Target, a VapC family toxin of a type II toxin-antitoxin system from Bacteroidota: MSGNKLLVDTNILIYFLKGESTVVEFLKDKEIFISFITELELLVFPTNNISEETLIKSLIANCRIIQYNEEIKKLTIEIRRNTKVKLPDSIVAATSIFLSIPLVSADKGFSRLKLGNTLIMDLG

Starting binder, a 113-residue nanobody (VHH): DVQLQASGGGSVQAGGSLRLSCVASQNIFKDYVVGWYRQVPGSQRERVALILFDLILYAGSVEGRFTISRDNAKNSIYLQMNNLKPEDSAVYYCRAQSDNDYWGQGTQVTVSS

Backbone model:
């Protein structure tokens, strides 16, 4: 269905920025979506210089950012009430369900949730 | 492996009703993301209805006319479609999203003017 569209979490994008070959190749030629939570987490990520800051902003500019909406809110509440997933991760999972596209994560906790279509990358 | 079998489609005049059924080969509908999607030729599949735990969501175009339900004892989900319109004509697919992504084979709904 949406084989070229992926929602990615913060940690996957950090691996991408560091040049992890598995992540770089996997995300190649994909349309990348992120939650507004992921955008915020990237923007507050500590950097050593302006060059790293510019790279993060450039990465964000190449992503489709999904803002808060009522459907994501309802999904987030339902996930948070029925699981042990913390609120930021609940928003990311809710966004994946809202978009009906896979969530790519390195966090095995998402896999244990069995919510939506989650692709877990084993990076190490 | 899990198989989803969709049925209940057919031809109906505008304003009519149909009830779709989807039976799973295993008990998977209880705690996962389940729903109905539809597709017309040349378009992407669109979500019609979704169940996540106790939450039910509908596409705006069908809200008030369609009702999704789940019977875990029968490993089944249903879509009651009332006041059908020609724009509801499509192939309807059931879906269950877990650590795997399961789709039914589809059932055709045709609504004539």
């Amino acid at each position: 269905m949406s084989g070229n569209k992926l929602l990615v979490d913060t940690n996957i994008l950090i691996y991408f920025l560091k040049g992890e070959s598995t992540v770089v190749e996997f995300l190649k030629d994909k349309e990348i979506f992120i939650s507004f939570i992921t955008e915020l987490e990237l923007l507050v990520f500590p950097t050593n210089n302006i060059s790293e800051e510019t790279l993060i902003k450039s990465l964000i500019a190449n992503c489709r950012i999904i803002q808060y909406n009522e459907e994501i809110k309802k999904l987030t509440i339902e996930i948070r009430r029925n699981t042990k997933v913390k609120l930021p991760d609940s928003i990311v999972a809710a966004t994946s369900i809202f978009l009906s596209i896979p969530l790519v994560s390195a966090d095995k906790g998402f896999s244990r949730l069995k919510l939506g279509n989650t692709l877990i990358m084993d990076l190490g | 492996d899990v198989q989803l079998q969709a049925s209940g489609g057919g031809s109906v005049q505008a304003g009519g009703s149909l009830r779709l059924s989807c039976v799973a080969s295993q008990n998977i509908f209880k705690d996962y993301v389940v729903g109905w999607y539809r597709q017309v030729p040349g378009s992407q599949r669109e979500r019609v209805a979704l169940i996540l735990f106790d939450l039910i969501l509908y596409a705006g175009s069908v809200e008030g006319r369609f009702t999704i339900s789940r019977d875990n004892a029968k490993n089944s989900i249903y879509l009651q479609m009332n006041n059908l319109k020609p724009e509801d004509s499509a192939v309807y697919y059931c879906r269950a999203q877990s650590d795997n992504d399961y789709w039914g084979q589809g059932t055709q709904v045709t609504v004539s003017s």

Numbering is sequential along each chain. The target site is largely helical, with hydrophobic Leu75, Ile79 and Ile97 alongside polar Glu71, Lys74, Glu78 and Asn82. The binder's CDR2 covers much of it, while framework Arg47 forms a salt bridge with target Glu71 and framework Tyr37 hydrogen-bonds to target Ser100.

All structures and binding effects here, however plausible, are computed rather than measured. Each step changes the incumbent, the best design so far, and is compared with it.

## Step 1

L52V, F53S and D99Y — predicted call: far worse. In the incumbent's CDR2, Leu52 rests on target Glu78 and Ile79, and Phe53 on Glu78, Asn82, Thr83 and Leu115; CDR3 Asp99 only grazes target Lys114. The variant cannot be placed reliably, perhaps because the smaller CDR2 side chains cover too little surface.

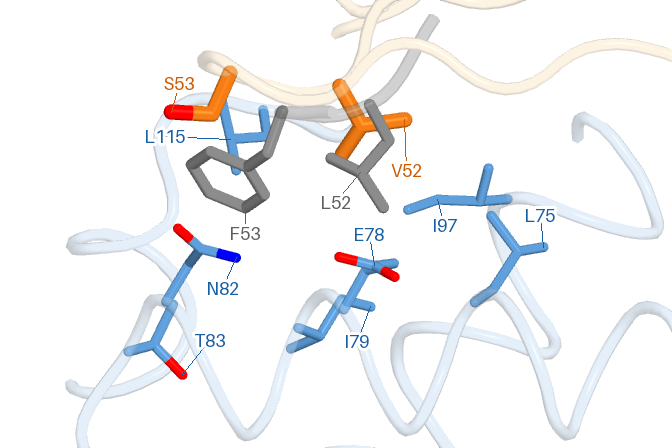
L52V and F53S near target Glu78, Ile79 and Asn82, with old side chains gray, new ones orange and target residues blue. In every panel, a dashed line is a polar contact in that particular model; only those that persist from model to model count as bonds in the text.

## Step 2

If L52S, L57F and S98L are introduced, binding is predicted to weaken sharply. Serine removes the hydrophobic group facing target Ile79, phenylalanine enlarges the CDR2 residue against target Glu71 and Leu75, and CDR3 Ser98 has little contact to lose. No dependable pose emerges to distinguish these effects.

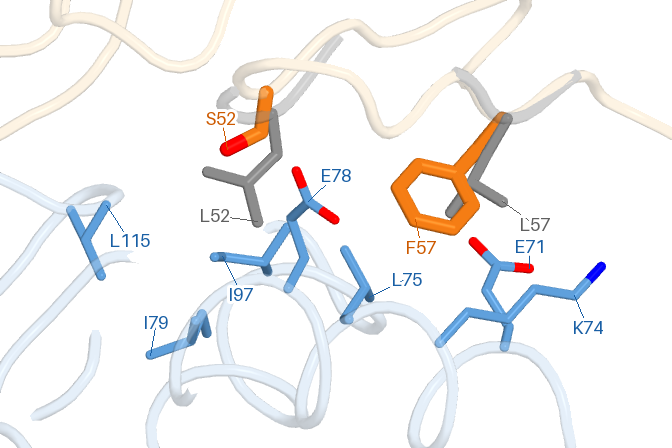
L52S and L57F, overlaid on the earlier pose, near target Glu71, Leu75 and Ile79.

## Step 3

The L57Y, S98N variant has greatly decreased predicted affinity relative to the incumbent. Its binding position is uncertain. Because binder Ser98 is peripheral, the likelier cause is a ring fitting poorly where Leu57 meets target Glu71 and Leu75.

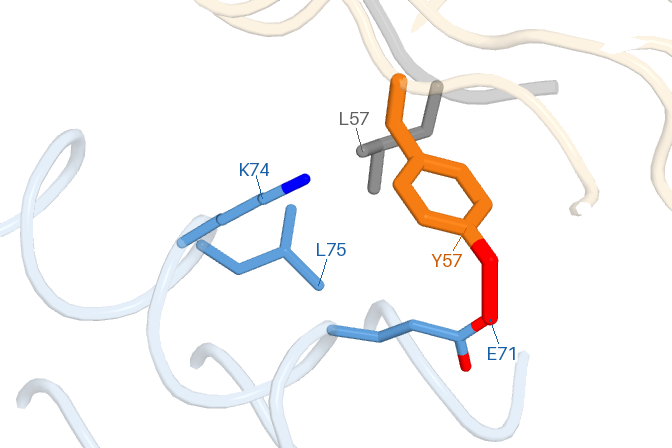
L57Y beside target Glu71, Lys74 and Leu75.

## Step 4

L50Y and L52F — predicted call: better. In CDR2, Leu50 only brushes target Leu75 and Ile97, whereas Tyr50 lies against Glu71 and hydrogen-bonds to it. Phe52 keeps target Glu78 and Ile79 and adds Leu75 and Ile97, plausibly filling the hydrophobic patch more fully. Binder Arg47 gains a hydrogen bond to the target's Phe98 backbone, while packing on target Leu115 and Gly116 is lost. Both changes are carried forward.

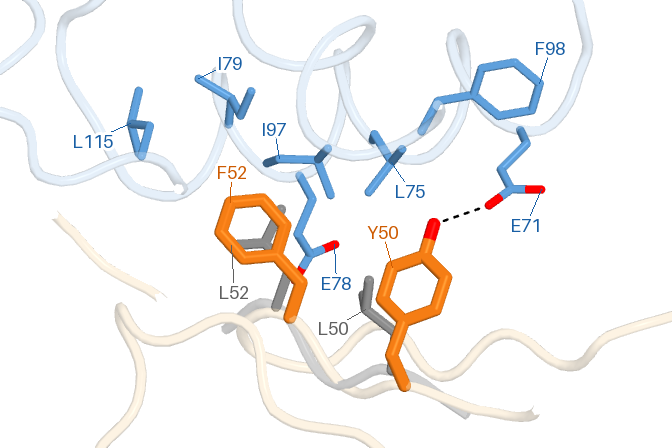
L50Y and L52F among target Glu71, Leu75, Ile79 and Ile97.

## Step 5

With F52R and L57W introduced, binding is expected to weaken greatly. The complex cannot be modelled with confidence. Arginine would bring charge to target Leu75, Ile79 and Ile97, and tryptophan may crowd Glu71; either could be responsible.

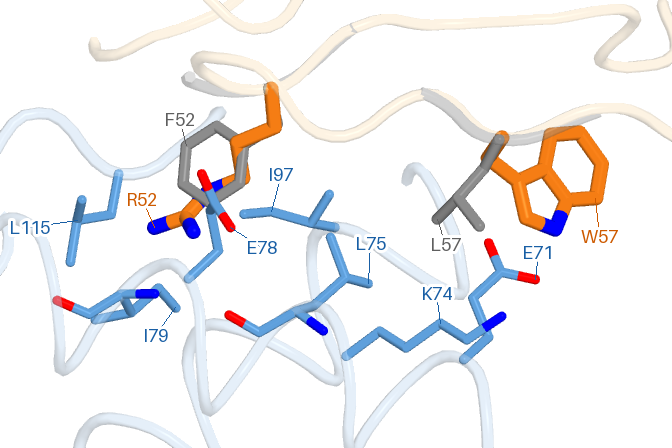
F52R and L57W, overlaid on the earlier pose, near target Glu71, Leu75 and Ile79.

## Step 6

Variant F53Y, L55F falls far below the incumbent in predicted affinity. Beforehand, Phe53 meets target Glu78 and Asn82, and CDR2 Leu55 sits against target Lys74, Leu75 and Glu78. The variant has no reliable pose, so this step alone cannot assign the cause.

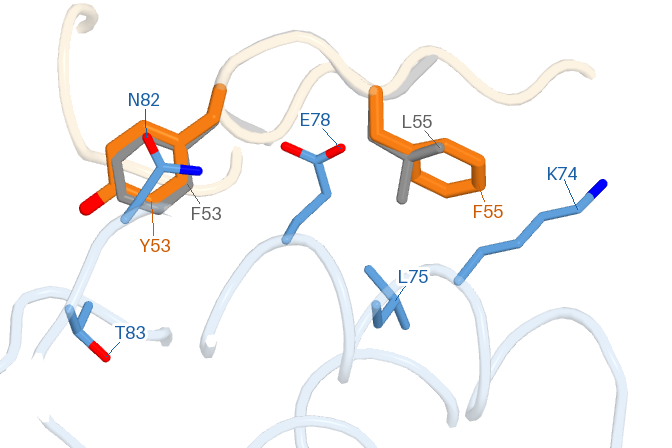
F53Y and L55F near target Lys74, Glu78 and Asn82.

## Step 7

F53Y and N100G — predicted call: better. Tyr53 retains the packing on target Glu78 and Asn82. CDR3 Gly100 skims target Gly116 where asparagine has no lasting contact, and binder Ser98 loses a backbone hydrogen bond with target Asn117. These contacts do not explain the gain. Both changes are kept, and tolerance of Tyr53 points to L55F as the liability in step 6.

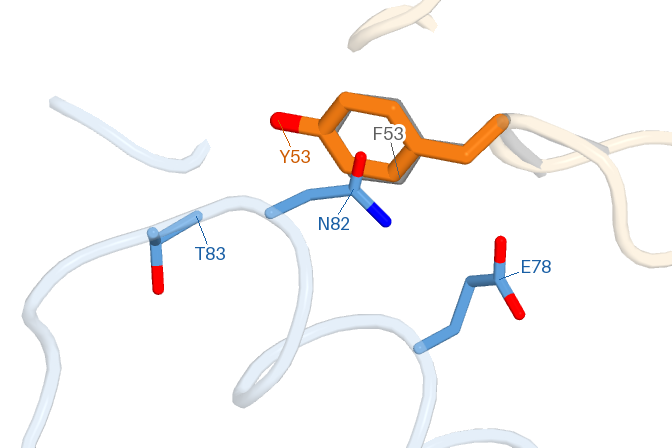
F53Y beside target Glu78, Asn82 and Thr83.

## Step 8

If Y50L, F52L and D99S are introduced, predicted binding weakens markedly. Leu50 forfeits the hydrogen bond to target Glu71 and most of the tyrosine's packing, and Leu52 no longer reaches Ile97. Position 99 stays marginal, while binder Arg95 loses its hydrogen bond to target Ser100. Undoing step 4 probably accounts for the decline.

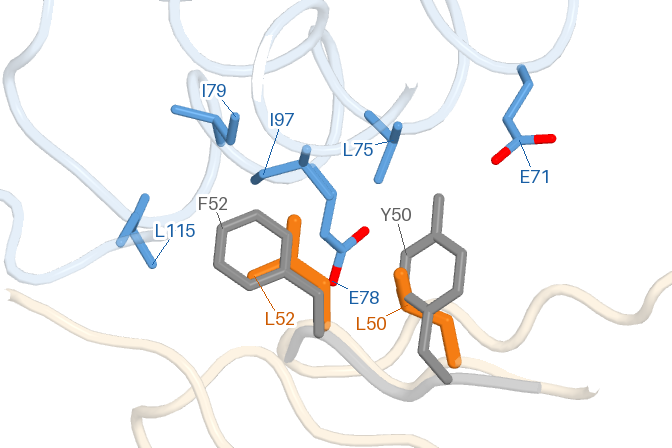
Y50L and F52L near target Glu71, Leu75 and Ile97.

## Step 9

Variant F52L, R95S roughly matches the incumbent in predicted affinity and is not adopted. Leu52 trades target Ile97 for Leu75 and Leu115, and CDR3 Ser95 lacks the bond to target Ser100. Tolerance of this pair suggests that losing Tyr50 is the main cost in step 8, although that change is not isolated.

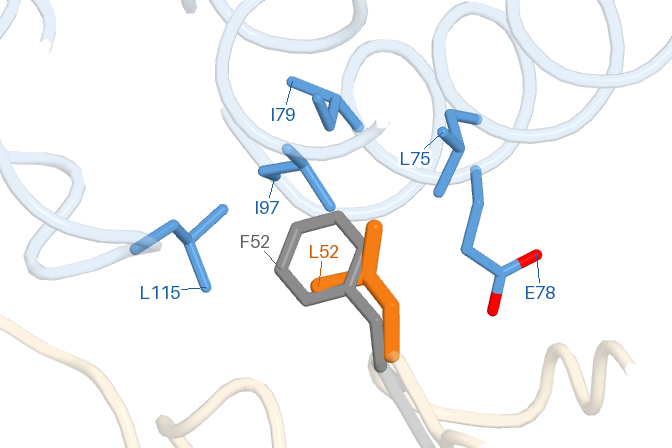
F52L among target Leu75, Ile79, Ile97 and Leu115.

## Step 10

F29L, D31E and L57V — predicted call: better. In CDR1, position 29 makes no persistent contact either way, while the longer Glu31 settles against target Lys114, possibly helped by their opposite charges. Val57 keeps target Glu71 but gives up Leu75. All three are carried forward, their separate contributions unresolved.

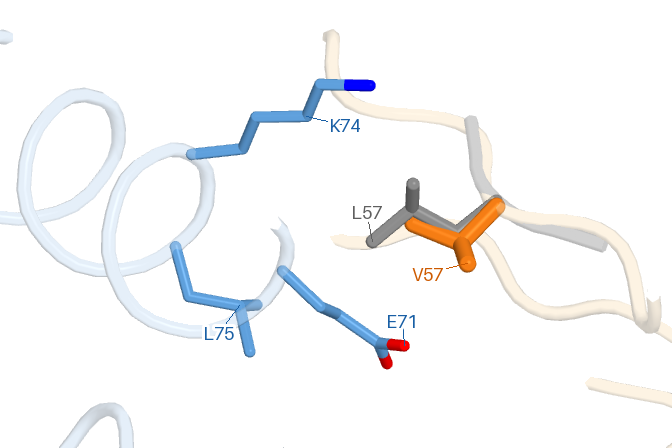
L57V beside target Glu71, Lys74 and Leu75.

## Step 11

Introducing V33Y and V57P is expected to weaken binding severely. CDR1 Tyr33 contacts target Ile97 as valine does, adding bulk but no new partner. Pro57 nearly loses target Glu71 and, lacking a backbone NH, may disturb the local fold.

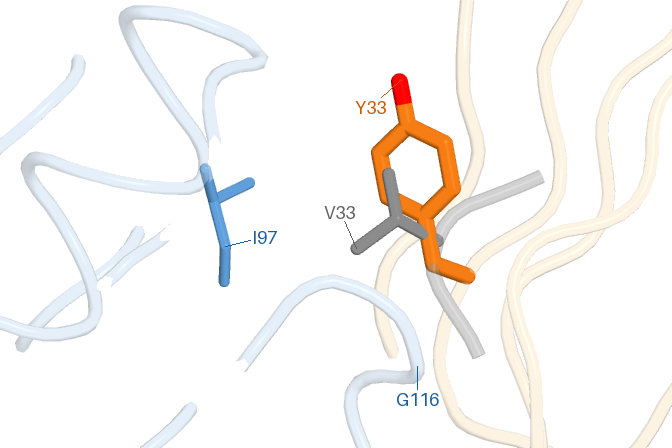
V33Y near target Ile97 and Gly116.

## Step 12

Variant F52V, Y53I, L55F has much lower computed affinity than the incumbent. Val52 loses target Glu78 and Ile79, and binder Tyr50 loses Leu75. Val52 and Ile53 both pick up target Leu115, and the Phe55 backbone hydrogen-bonds to Glu78, but these additions apparently do not compensate.

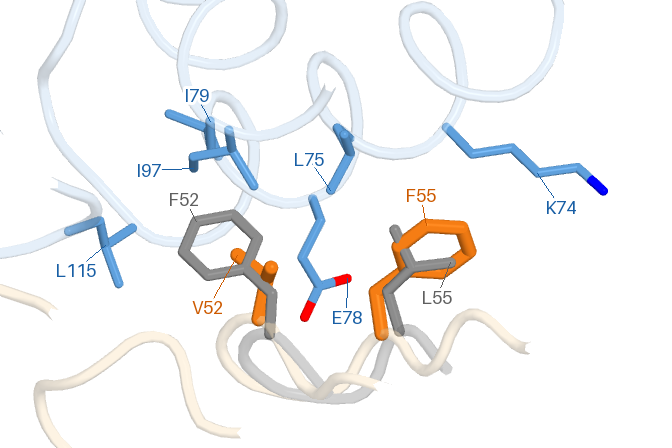
F52V and L55F near target Leu75, Glu78 and Ile79.

## Step 13

Y53R and V57I — predicted call: worse. Arg53 hydrogen-bonds to the target's Glu78 backbone but leaves Asn82, while Ile57 still touches Glu71. Binder Arg47 replaces Arg95 as a partner of target Ser100. The lost ring packing may outweigh the new bond.

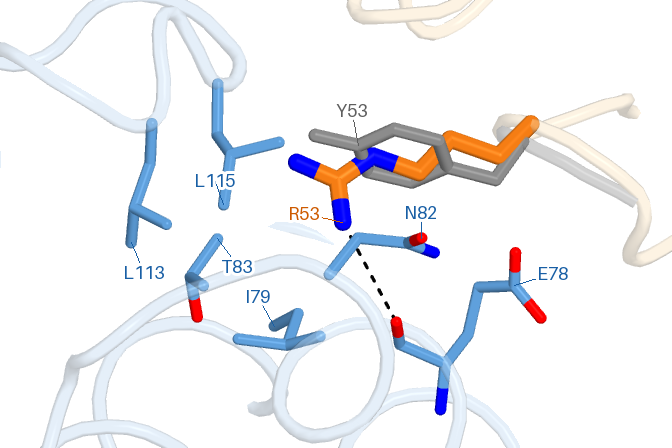
Y53R near target Glu78, Ile79 and Asn82.

## Step 14

If F52N and L55D are introduced, modelled binding weakens drastically. No trustworthy pose results. Both changes remove hydrophobic cover from target Leu75, and Asp55 would probably be repelled by target Glu78.

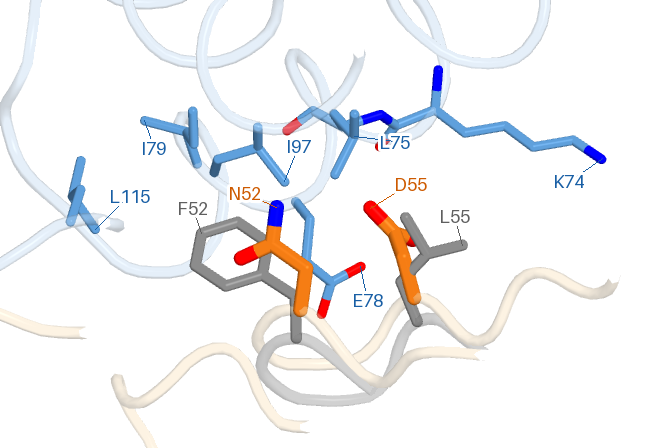
F52N and L55D, overlaid on the earlier pose, near target Leu75, Glu78 and Ile79.

## Step 15

Variant Y53R, S98T, D101A shows steeply decreased predicted affinity relative to the incumbent. Arg53 again leaves target Asn82, now bonding to the Leu113 backbone, and binder Phe52 loses Leu75. In CDR3, Thr98 forms a backbone hydrogen bond with target Asn117, while Ala101 drops a faint contact there. Added hydrogen bonds again seem a poor exchange for packing.

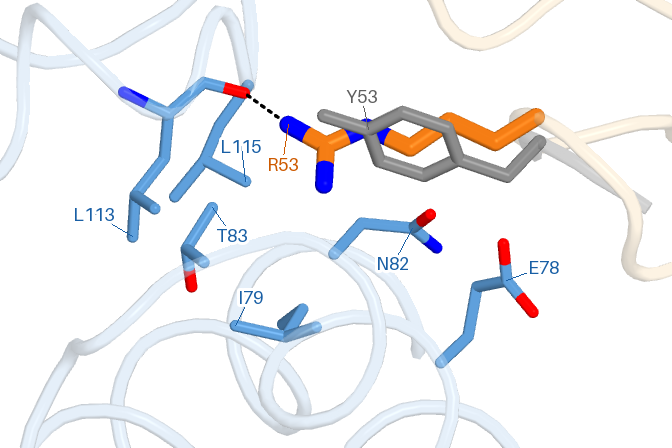
Y53R near target Glu78, Asn82 and Leu113.

## Step 16

Y50L, L55W and S98D — predicted call: far worse. The variant's placement is unresolved. Leu50 cannot donate tyrosine's hydrogen bond to target Glu71, and Trp55 may be too large against target Lys74, Leu75 and Glu78. The role of peripheral Asp98 is unclear.

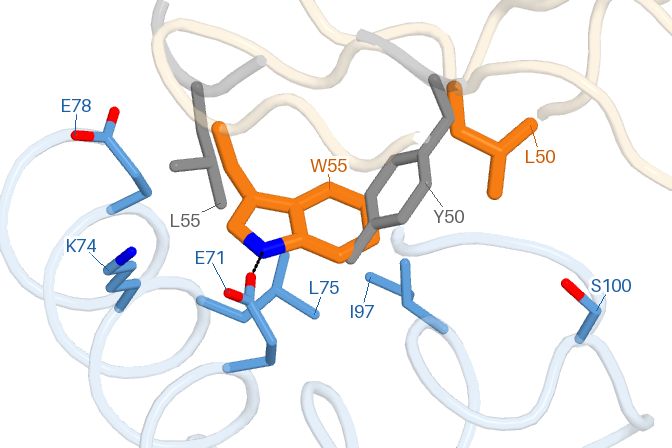
Y50L and L55W near target Glu71, Leu75 and Glu78.

## Final design and target preferences

The best design is the incumbent from step 10: DVQLQASGGGSVQAGGSLRLSCVASQNILKEYVVGWYRQVPGSQRERVAYIFYDLIVYAGSVEGRFTISRDNAKNSIYLQMNNLKPEDSAVYYCRAQSDGDYWGQGTQVTVSS

It carries F29L, D31E, L50Y, L52F, F53Y, L57V and N100G. Its interface is confidently modelled, and it is predicted to bind far better than the start.

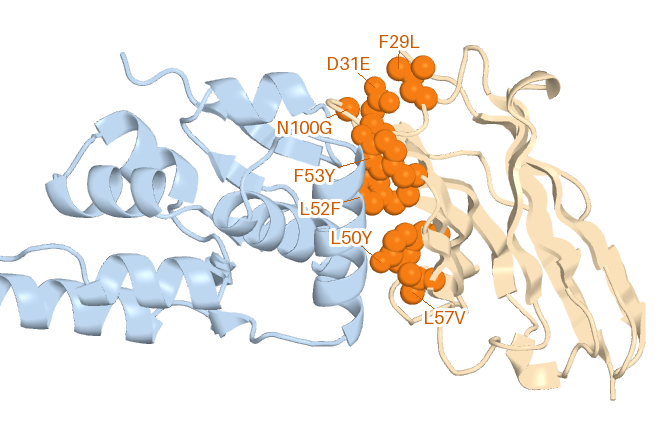
The final complex, with the target pale blue, the binder pale orange and side chains differing from the start as orange spheres.

The predictions favor an interface carried by CDR2: tyrosine at 50 to bond with target Glu71, phenylalanine or possibly leucine at 52 over the hydrophobic patch, an aromatic ring at 53 against target Glu78 and Asn82, leucine at 55, and valine or leucine at 57. Binder Glu31 and Val33 add packing on target Lys114 and Ile97, while binder Tyr37, Arg47 and Arg95 supply polar contacts, the last apparently dispensable.

The predictions disfavor small or polar residues at 52, arginine at 53, aromatic or acidic residues at 55, aromatics or proline at 57, and tyrosine at 33. Because every step combines changes, these preferences for individual positions remain inferences.